Scientist: The target is the SiaC family regulatory phosphoprotein domain-containing protein from Bacteroidales: MVNEEKITELADLYIPATTETPEIKCEINSGRIMMVGNLIPSDPQSFLAPVNRWLQSYAANYSPKTITVEFYLTFINGCSEHHLGKFLKHLEDIHLNGLPVRVICHYENEDLDMKEWGKDLSLALRMPIELIEIN

The starting nanobody, numbered sequentially along its chain, is: QLQLVESGGGLVQAGGSLRLSCTASGSTGSVGWFRQGPGKEREFVAYIRIALGTTYYADSVKGRFTISRDNAKNTLYLQMNSLKSEDTAVYYCAANFPRYRGRADVWGKGTRVTVSS

Co-folded model of the target and the binder:
């Protein structure tokens, strides 16, 4: 092990938004993960890697009543959809192993593709997924 | 750059079967099939969201066509059974397709399927 002090000391994660990547907030005290904006980076695997690492450490070292994931995504390109789907499969595993997870998928009025994506999450994944229309 | 290569088209008798293949050169979020018949607009056939495994089929092919995937080969298959003359078309593989916006990131060149009576 490189250093167990760094493994056991987790901090809140904040990534500011850009035109191509969402604002990310991961909060230890609330168990909340929030993504706001566009998810169209050229390398979505690398962009999501710190969020995946945070989630892995959080689930291993904390016992919140619920992990709540909130999406306010306005557009997800195809490569990002793949990697975000893998992130969601990771959440499903956490949920099925006894740490409750819920997902709230916000979509803009008339964004039928985002609504369909949210519906597909509900059909594919065995954890609570709520769809909320905004505006 | 992502590339899609279709294969498996050909001439088949009505009521017959054919399997199309689409091999992707890289990662995709969704992959599916469209077709364009003579004098018709290109229409949706079927797709799969790779990470989630969810599938969708056009009403005209439900129960006759089956989409499946070989993850090791990064290859999508379309099994077409009980073929009809109206299934005659050029079949295109498409990646990362938002169904309602109607714009895929990448299209293959197409493979021709002809169903004779």
């Amino acid at each position: 092990m490189v250093n167990e002090e760094k493994i056991t000391e987790l901090a809140d994660l904040y990534i500011p938004a850009t035109t191509e990547t969402p604002e990310i907030k991961c909060e230890i005290n609330s168990g909340r993960i929030m993504m706001v904006g566009n998810l169209i980076p050229s390398d979505p695997q690398s962009f999501l890697a710190p969020v995946n690492r945070w989630l892995q450490s959080y689930a291993a070292n904390y016992s919140p009543k619920t992990i709540t994931v909130e999406f306010y995504l306005t557009f997800i390109n195809g490569c990002s959809e793949h990697h975000l789907g893998k992130f969601l499969k990771h959440l499903e595993d956490i949920h099925l192993n006894g740490l409750p997870v819920r997902v709230i998928c916000h979509y803009e009025n008339e964004d039928l593709d985002m609504k369909e994506w949210g519906k597909d999450l509900s059909l594919a994944l065995r954890m609570p997924i709520e769809l909320i229309e905004i505006n | 750059q992502l590339q899609l290569v279709e294969s498996g088209g050909g001439l088949v008798q009505a009521g017959g079967s054919l399997r199309l293949s689409c091999t992707a050169s890289g990662s995709t979020g969704s992959v599916g099939w469209f077709r364009q018949g003579p004098g018709k607009e290109r229409e949706f056939v079927a797709y799969i969201r790779i990470a989630l495994g969810t599938t969708y089929y056009a009403d005209s092919v439900k129960g006759r066509f089956t989409i499946s995937r070989d993850n090791a080969k990064n290859t999508l298959y379309l099994q077409m059974n009980s073929l009809k003359s109206e299934d005659t078309a050029v079949y295109y593989c498409a990646a990362n397709f938002p169904r309602y916006r109607g714009r895929a990131d990448v299209w293959g060149k197409g493979t021709r399927v002809t169903v004779s009576s």

Colleague: Every structure and effect on binding here is computed from a predicted complex, rather than measured.

Scientist: What does the binder mutation Ser30→Leu do?

Colleague: It ranks higher than the start and becomes the current lead. In CDR1, the first binding loop, Ser30 has no lasting contact, while leucine just grazes target Glu81. Binder Arg49 also gains packing against Glu81, and binder Tyr47 against target Glu116, so the benefit may be indirect.

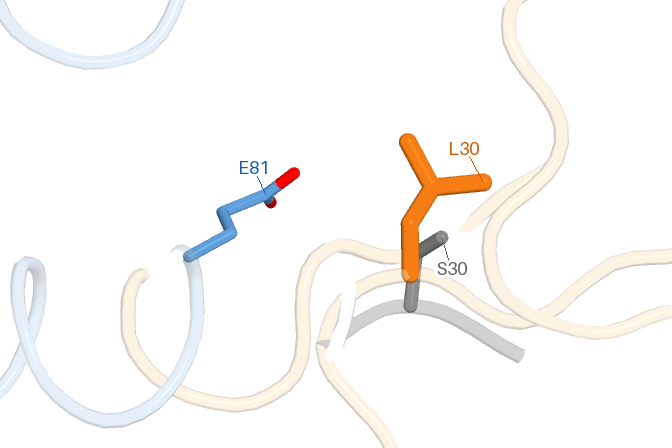
Ser30→Leu is shown with target Glu81, with the old side chain gray, the new one orange and the target blue. Each close-up shows one of several predicted models, with close polar atoms joined by dashes; the text counts only contacts that most of the models share.

Scientist: And Leu52→Tyr, in CDR2?

Colleague: That ranks far lower, so leucine stays. Leu52 rests against target Asp120, Leu121, Ala124 and Leu125, a mostly nonpolar patch. The variant cannot be placed reliably, but tyrosine's bulk and polar hydroxyl plausibly suit that patch poorly.

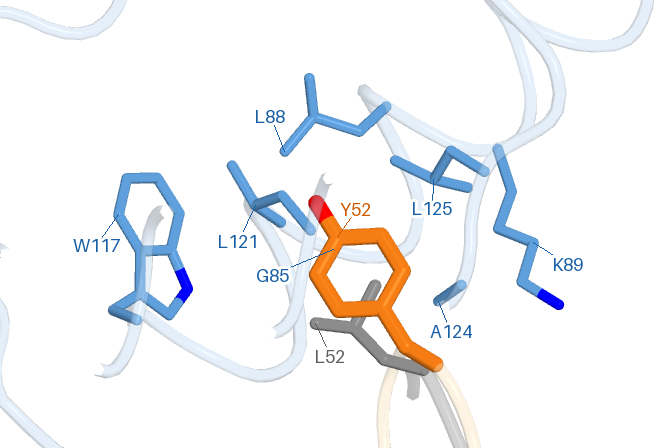
Leu52→Tyr is overlaid on the earlier pose, with target Leu121, Ala124 and Leu125.

Scientist: How does Arg49→His + Asp105→Thr fare?

Colleague: It is far inferior by the score and is dropped. Arg49, in CDR2, forms salt bridges with target Glu81, Glu116 and Asp120 and lies against Trp117, whereas binder Asp105 has no stable contact. A short, mostly neutral histidine probably cannot span those acids, but the variant's pose is uncertain and either mutation could contribute.

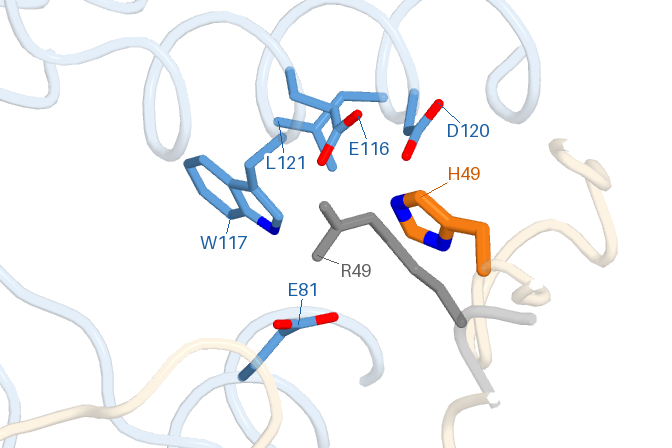
Arg49→His is overlaid on the earlier pose, with target Glu81, Glu116, Trp117 and Asp120.

Scientist: What about Tyr100→Arg, in CDR3?

Colleague: It ranks far below the current lead. Tyr100 lies against target Leu112 and Asp113, and its backbone hydrogen-bonds to Asp113. No dependable pose emerges with arginine. Despite the acids nearby, a flexible positive side chain seems a poor substitute for the ring's packing.

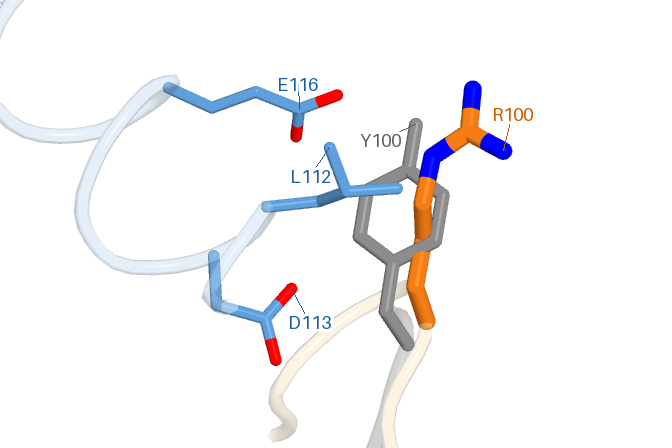
Tyr100→Arg is shown with target Leu112, Asp113 and Glu116.

Scientist: Where does Tyr47→Asn rank?

Colleague: Much lower, so tyrosine is retained. At the edge of CDR2, Tyr47 leans on target Glu116 and Asp120 and hydrogen-bonds to the latter. Asparagine is probably too short to reach that helix, although the variant's contacts remain unresolved.

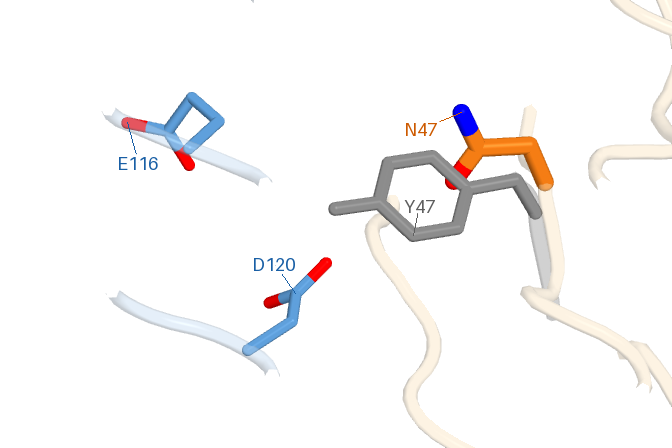
Tyr47→Asn is shown with target Glu116 and Asp120.

Scientist: What happens with Leu52→Phe?

Colleague: It is inferior by the score and is not kept. The ring retains target Leu121, Ala124 and Leu125, loses Asp120, and reaches Gly85, Leu88 and Lys89. Binder Ala51 gains a backbone hydrogen bond to Lys89 but loses its packing against target His82 and Gly85. The extra bulk may shift the loop, so touching more residues need not mean a better fit.

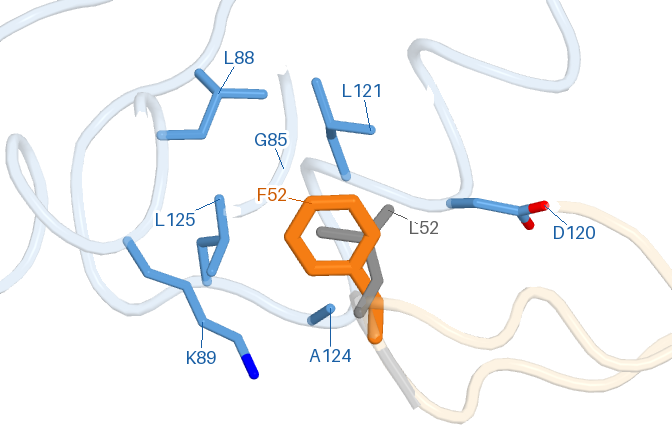
Leu52→Phe is shown with target Gly85, Leu88, Lys89, Leu121, Ala124 and Leu125.

Scientist: And Asp105→Tyr?

Colleague: It ranks far lower, leaving the current lead in place. Asp105, late in CDR3, has no persistent target contact, and the variant has no trustworthy pose, so contacts don't explain this. Aspartate might help shape the loop.

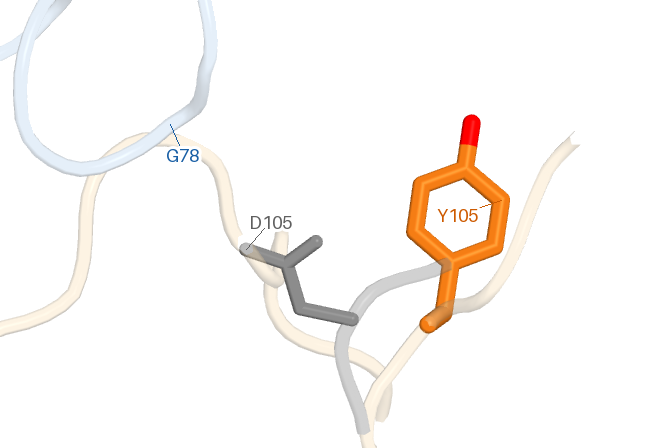
Asp105→Tyr is overlaid on the earlier pose, with target Gly78.

Scientist: How about Tyr47→Glu + Tyr100→His?

Colleague: The pair ranks lower and is set aside. Glu47 loses tyrosine's contacts with target Glu116 and Asp120, which may repel it. His100 still meets target Leu112 and Asp113 and adds Glu116, but loses the backbone hydrogen bond. Binder Arg49 also loses its salt bridge to Glu116, though binder Arg99 gains one to Asp120. The two mutations' effects cannot be separated.

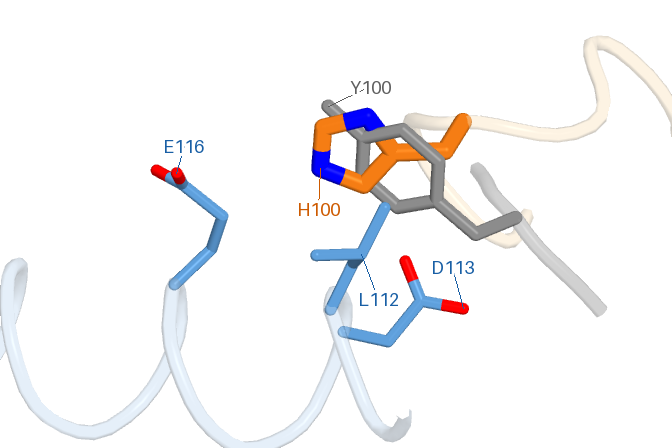
Tyr100→His is shown with target Leu112, Asp113 and Glu116.

Scientist: What comes of Thr54→Val, in CDR2?

Colleague: It is superior by the score and joins Leu30 in the current lead. Both side chains sit against target Asp120 and Ala124, while binder Leu52 now stops touching Asp120. Valine keeps threonine's branched shape with a methyl replacing the hydroxyl, which may better suit the nonpolar Ala124.

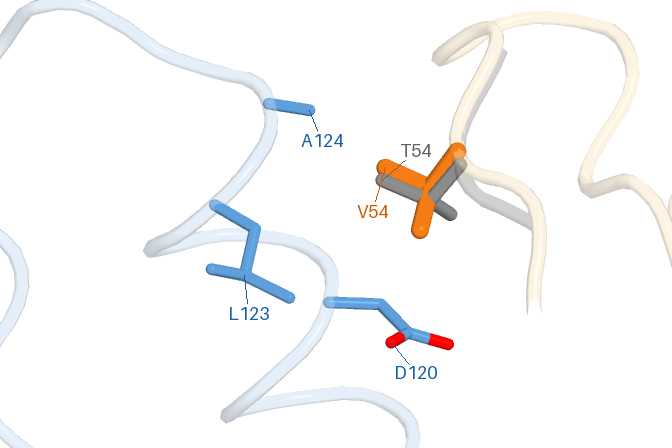
Thr54→Val is shown with target Asp120, Leu123 and Ala124.

Scientist: And Arg49→Lys + Leu52→Asp?

Colleague: That variant ranks far lower and is discarded. Its placement is uncertain, and either mutation could be responsible. Lysine keeps the charge but lacks arginine's broad guanidinium group for bridging the target's acids. Aspartate would bring a charge to target Leu121, Ala124 and Leu125, where leucine nestles.

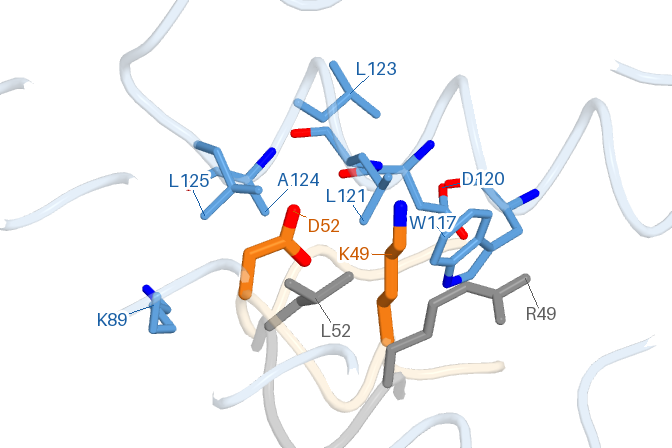
Arg49→Lys + Leu52→Asp is overlaid on the earlier pose, with target Trp117, Asp120, Leu121 and Leu125.

Scientist: What does Ala51→Gly do?

Colleague: It is inferior by the score, so alanine remains. Ala51, in CDR2, fits against target His82 and Gly85, whereas glycine only brushes His82 and Lys89. Losing the methyl probably loosens the fit against this helix and may make the loop more flexible.

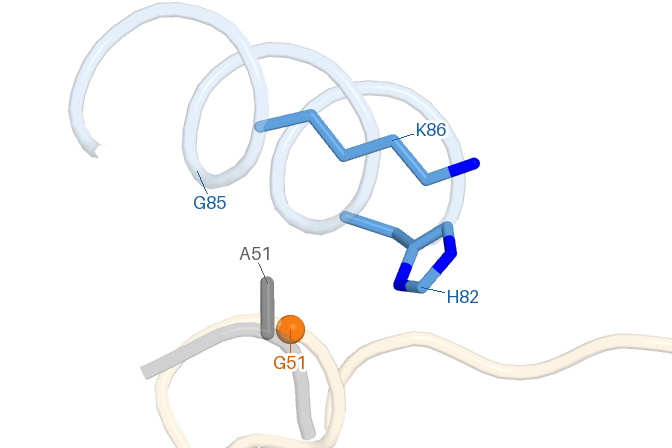
Ala51→Gly is shown with target His82, Gly85 and Lys86.

Scientist: How does Ser27→Asp + Pro98→Tyr compare?

Colleague: It ranks far higher, and both mutations enter the current lead. In CDR1, Ser27 skims target Cys79, His82 and His83, while Asp27 makes no lasting contact. In CDR3, Pro98 touches target Asp113, whereas Tyr98 lies against target Phe75 and hydrogen-bonds to the backbone of Ile76. Binder Arg101 loses its backbone hydrogen bond to Asp113. Tyrosine's ring and hydroxyl plausibly suit that target loop, but neither mutation is tested alone.

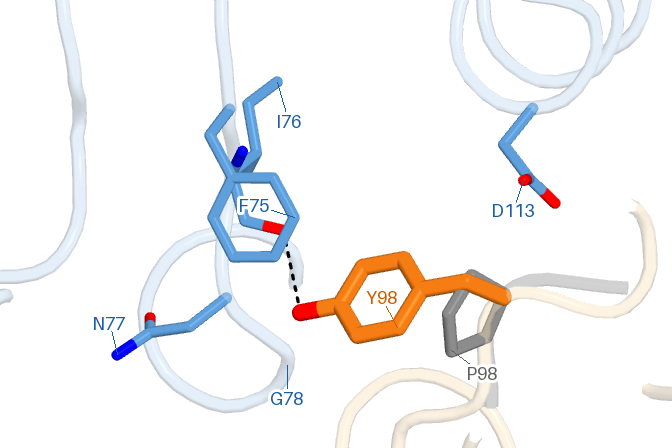
Pro98→Tyr is shown with target Phe75, Ile76 and Asp113.

Scientist: What about Arg49→Tyr?

Colleague: By the score it is far inferior, and arginine stays. The complex is no longer modelled with confidence. Neutral tyrosine cannot form the salt bridges to target Glu81, Glu116 and Asp120, which suggests that a ring near target Trp117 cannot compensate for the charge.

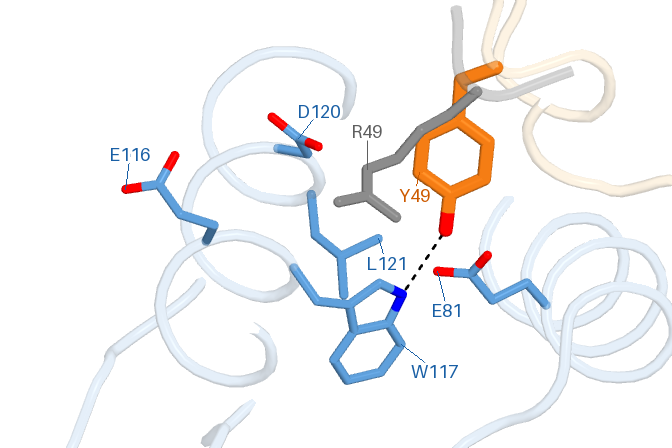
Arg49→Tyr is shown with target Glu81, Glu116, Trp117 and Asp120.

Scientist: And Arg49→His + Ile50→Asp?

Colleague: It ranks far below the current lead. Ile50 only grazes target His82, and the variant has no reliable pose. Histidine probably forfeits arginine's salt bridges while aspartate adds negative charge near the target's acids, though their shares are unknown.

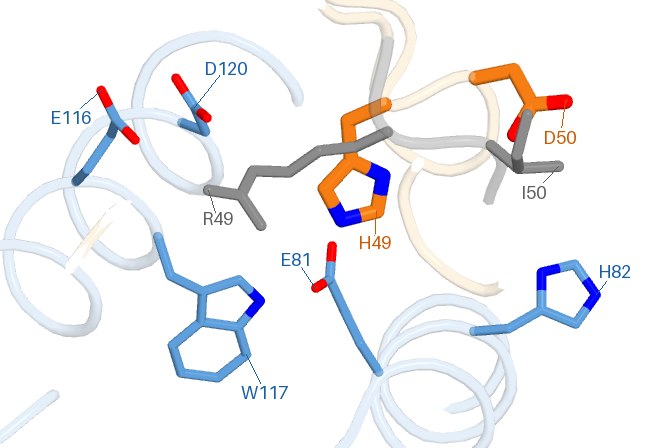
Arg49→His + Ile50→Asp is overlaid on the earlier pose, with target Glu81, His82, Glu116 and Asp120.

Scientist: Where does Asn96→His land?

Colleague: It ranks about level, and the current lead is unchanged. Asn96, in CDR3, touches target Gly78, and histidine adds Cys79. Binder Tyr98 moves its hydrogen bond from the backbone of target Ile76 to that of Gly78, apparently an even trade.

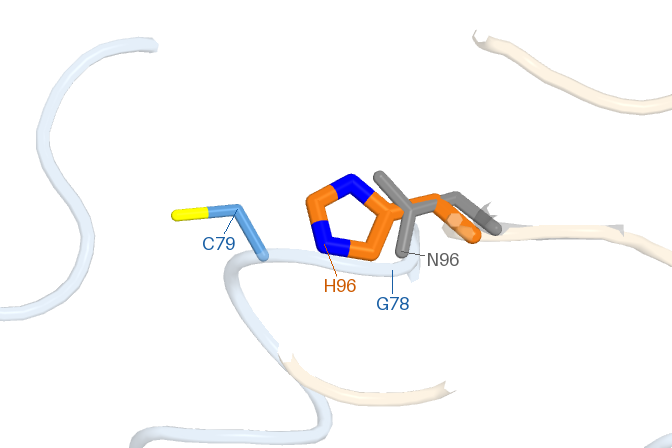
Asn96→His is shown with target Gly78 and Cys79.

Scientist: What happens with Ile50→Arg?

Colleague: It ranks lower and is not adopted. Arginine presses against target His82, which isoleucine only skims, so contacts don't explain the decline. The branched isoleucine may support CDR2's shape better.

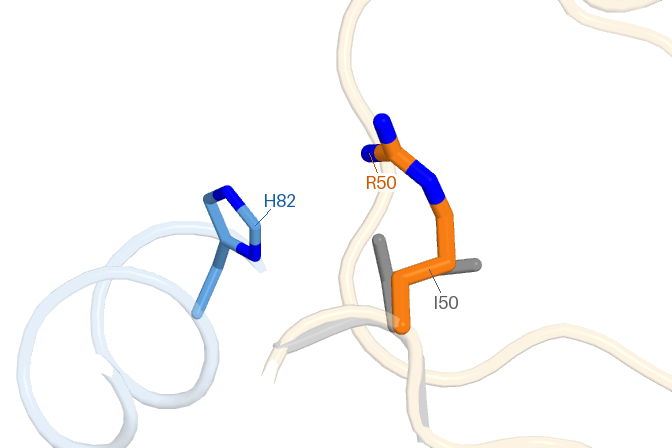
Ile50→Arg is shown with target His82.

Scientist: Which design is best overall?

Colleague: The one carrying Ser27→Asp + Ser30→Leu + Thr54→Val + Pro98→Tyr, which ranks far higher than the start and has a confidently predicted interface: QLQLVESGGGLVQAGGSLRLSCTASGDTGLVGWFRQGPGKEREFVAYIRIALGVTYYADSVKGRFTISRDNAKNTLYLQMNSLKSEDTAVYYCAANFYRYRGRADVWGKGTRVTVSS

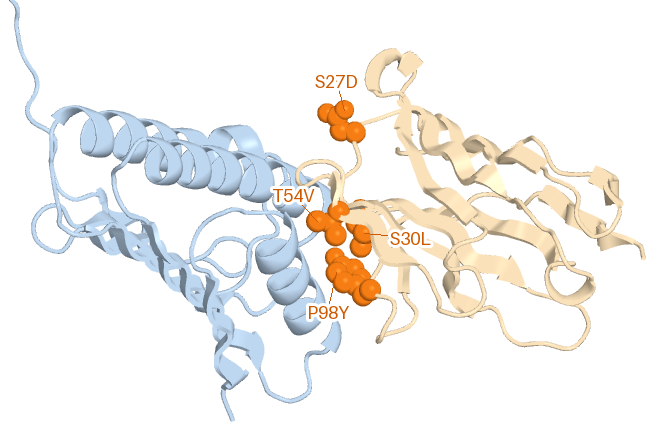
The whole final complex shows the target in pale blue and the binder in pale orange, with side chains that differ from the start as orange spheres.

Scientist: So what does this target want from a binder?

Colleague: The predictions favor binder Arg49 bridging target Glu81, Glu116 and Asp120, with binder Tyr47 alongside. Against the target's helices they prefer modest nonpolar side chains: Ala51, Leu52 and Val54 in CDR2. Leucine is also favored at binder position 30, on the periphery.

In CDR3 they favor Tyr100 against target Leu112 and Asp113, and Tyr98 against target Pha75, at least together with binder Asp27. Binder Arg99 pairs with target Glu116, and binder Arg101 with target Asp111 and Asp113, though neither arginine is varied. Position 96 accepts asparagine or histidine.

They disfavor replacing binder Arg49, Tyr47 or Tyr100, and placing an aromatic ring at 52, glycine at 51, arginine at 50 or tyrosine at 105. Acids at 47, 50 or 52 also look unfavorable, although each appears only alongside another mutation.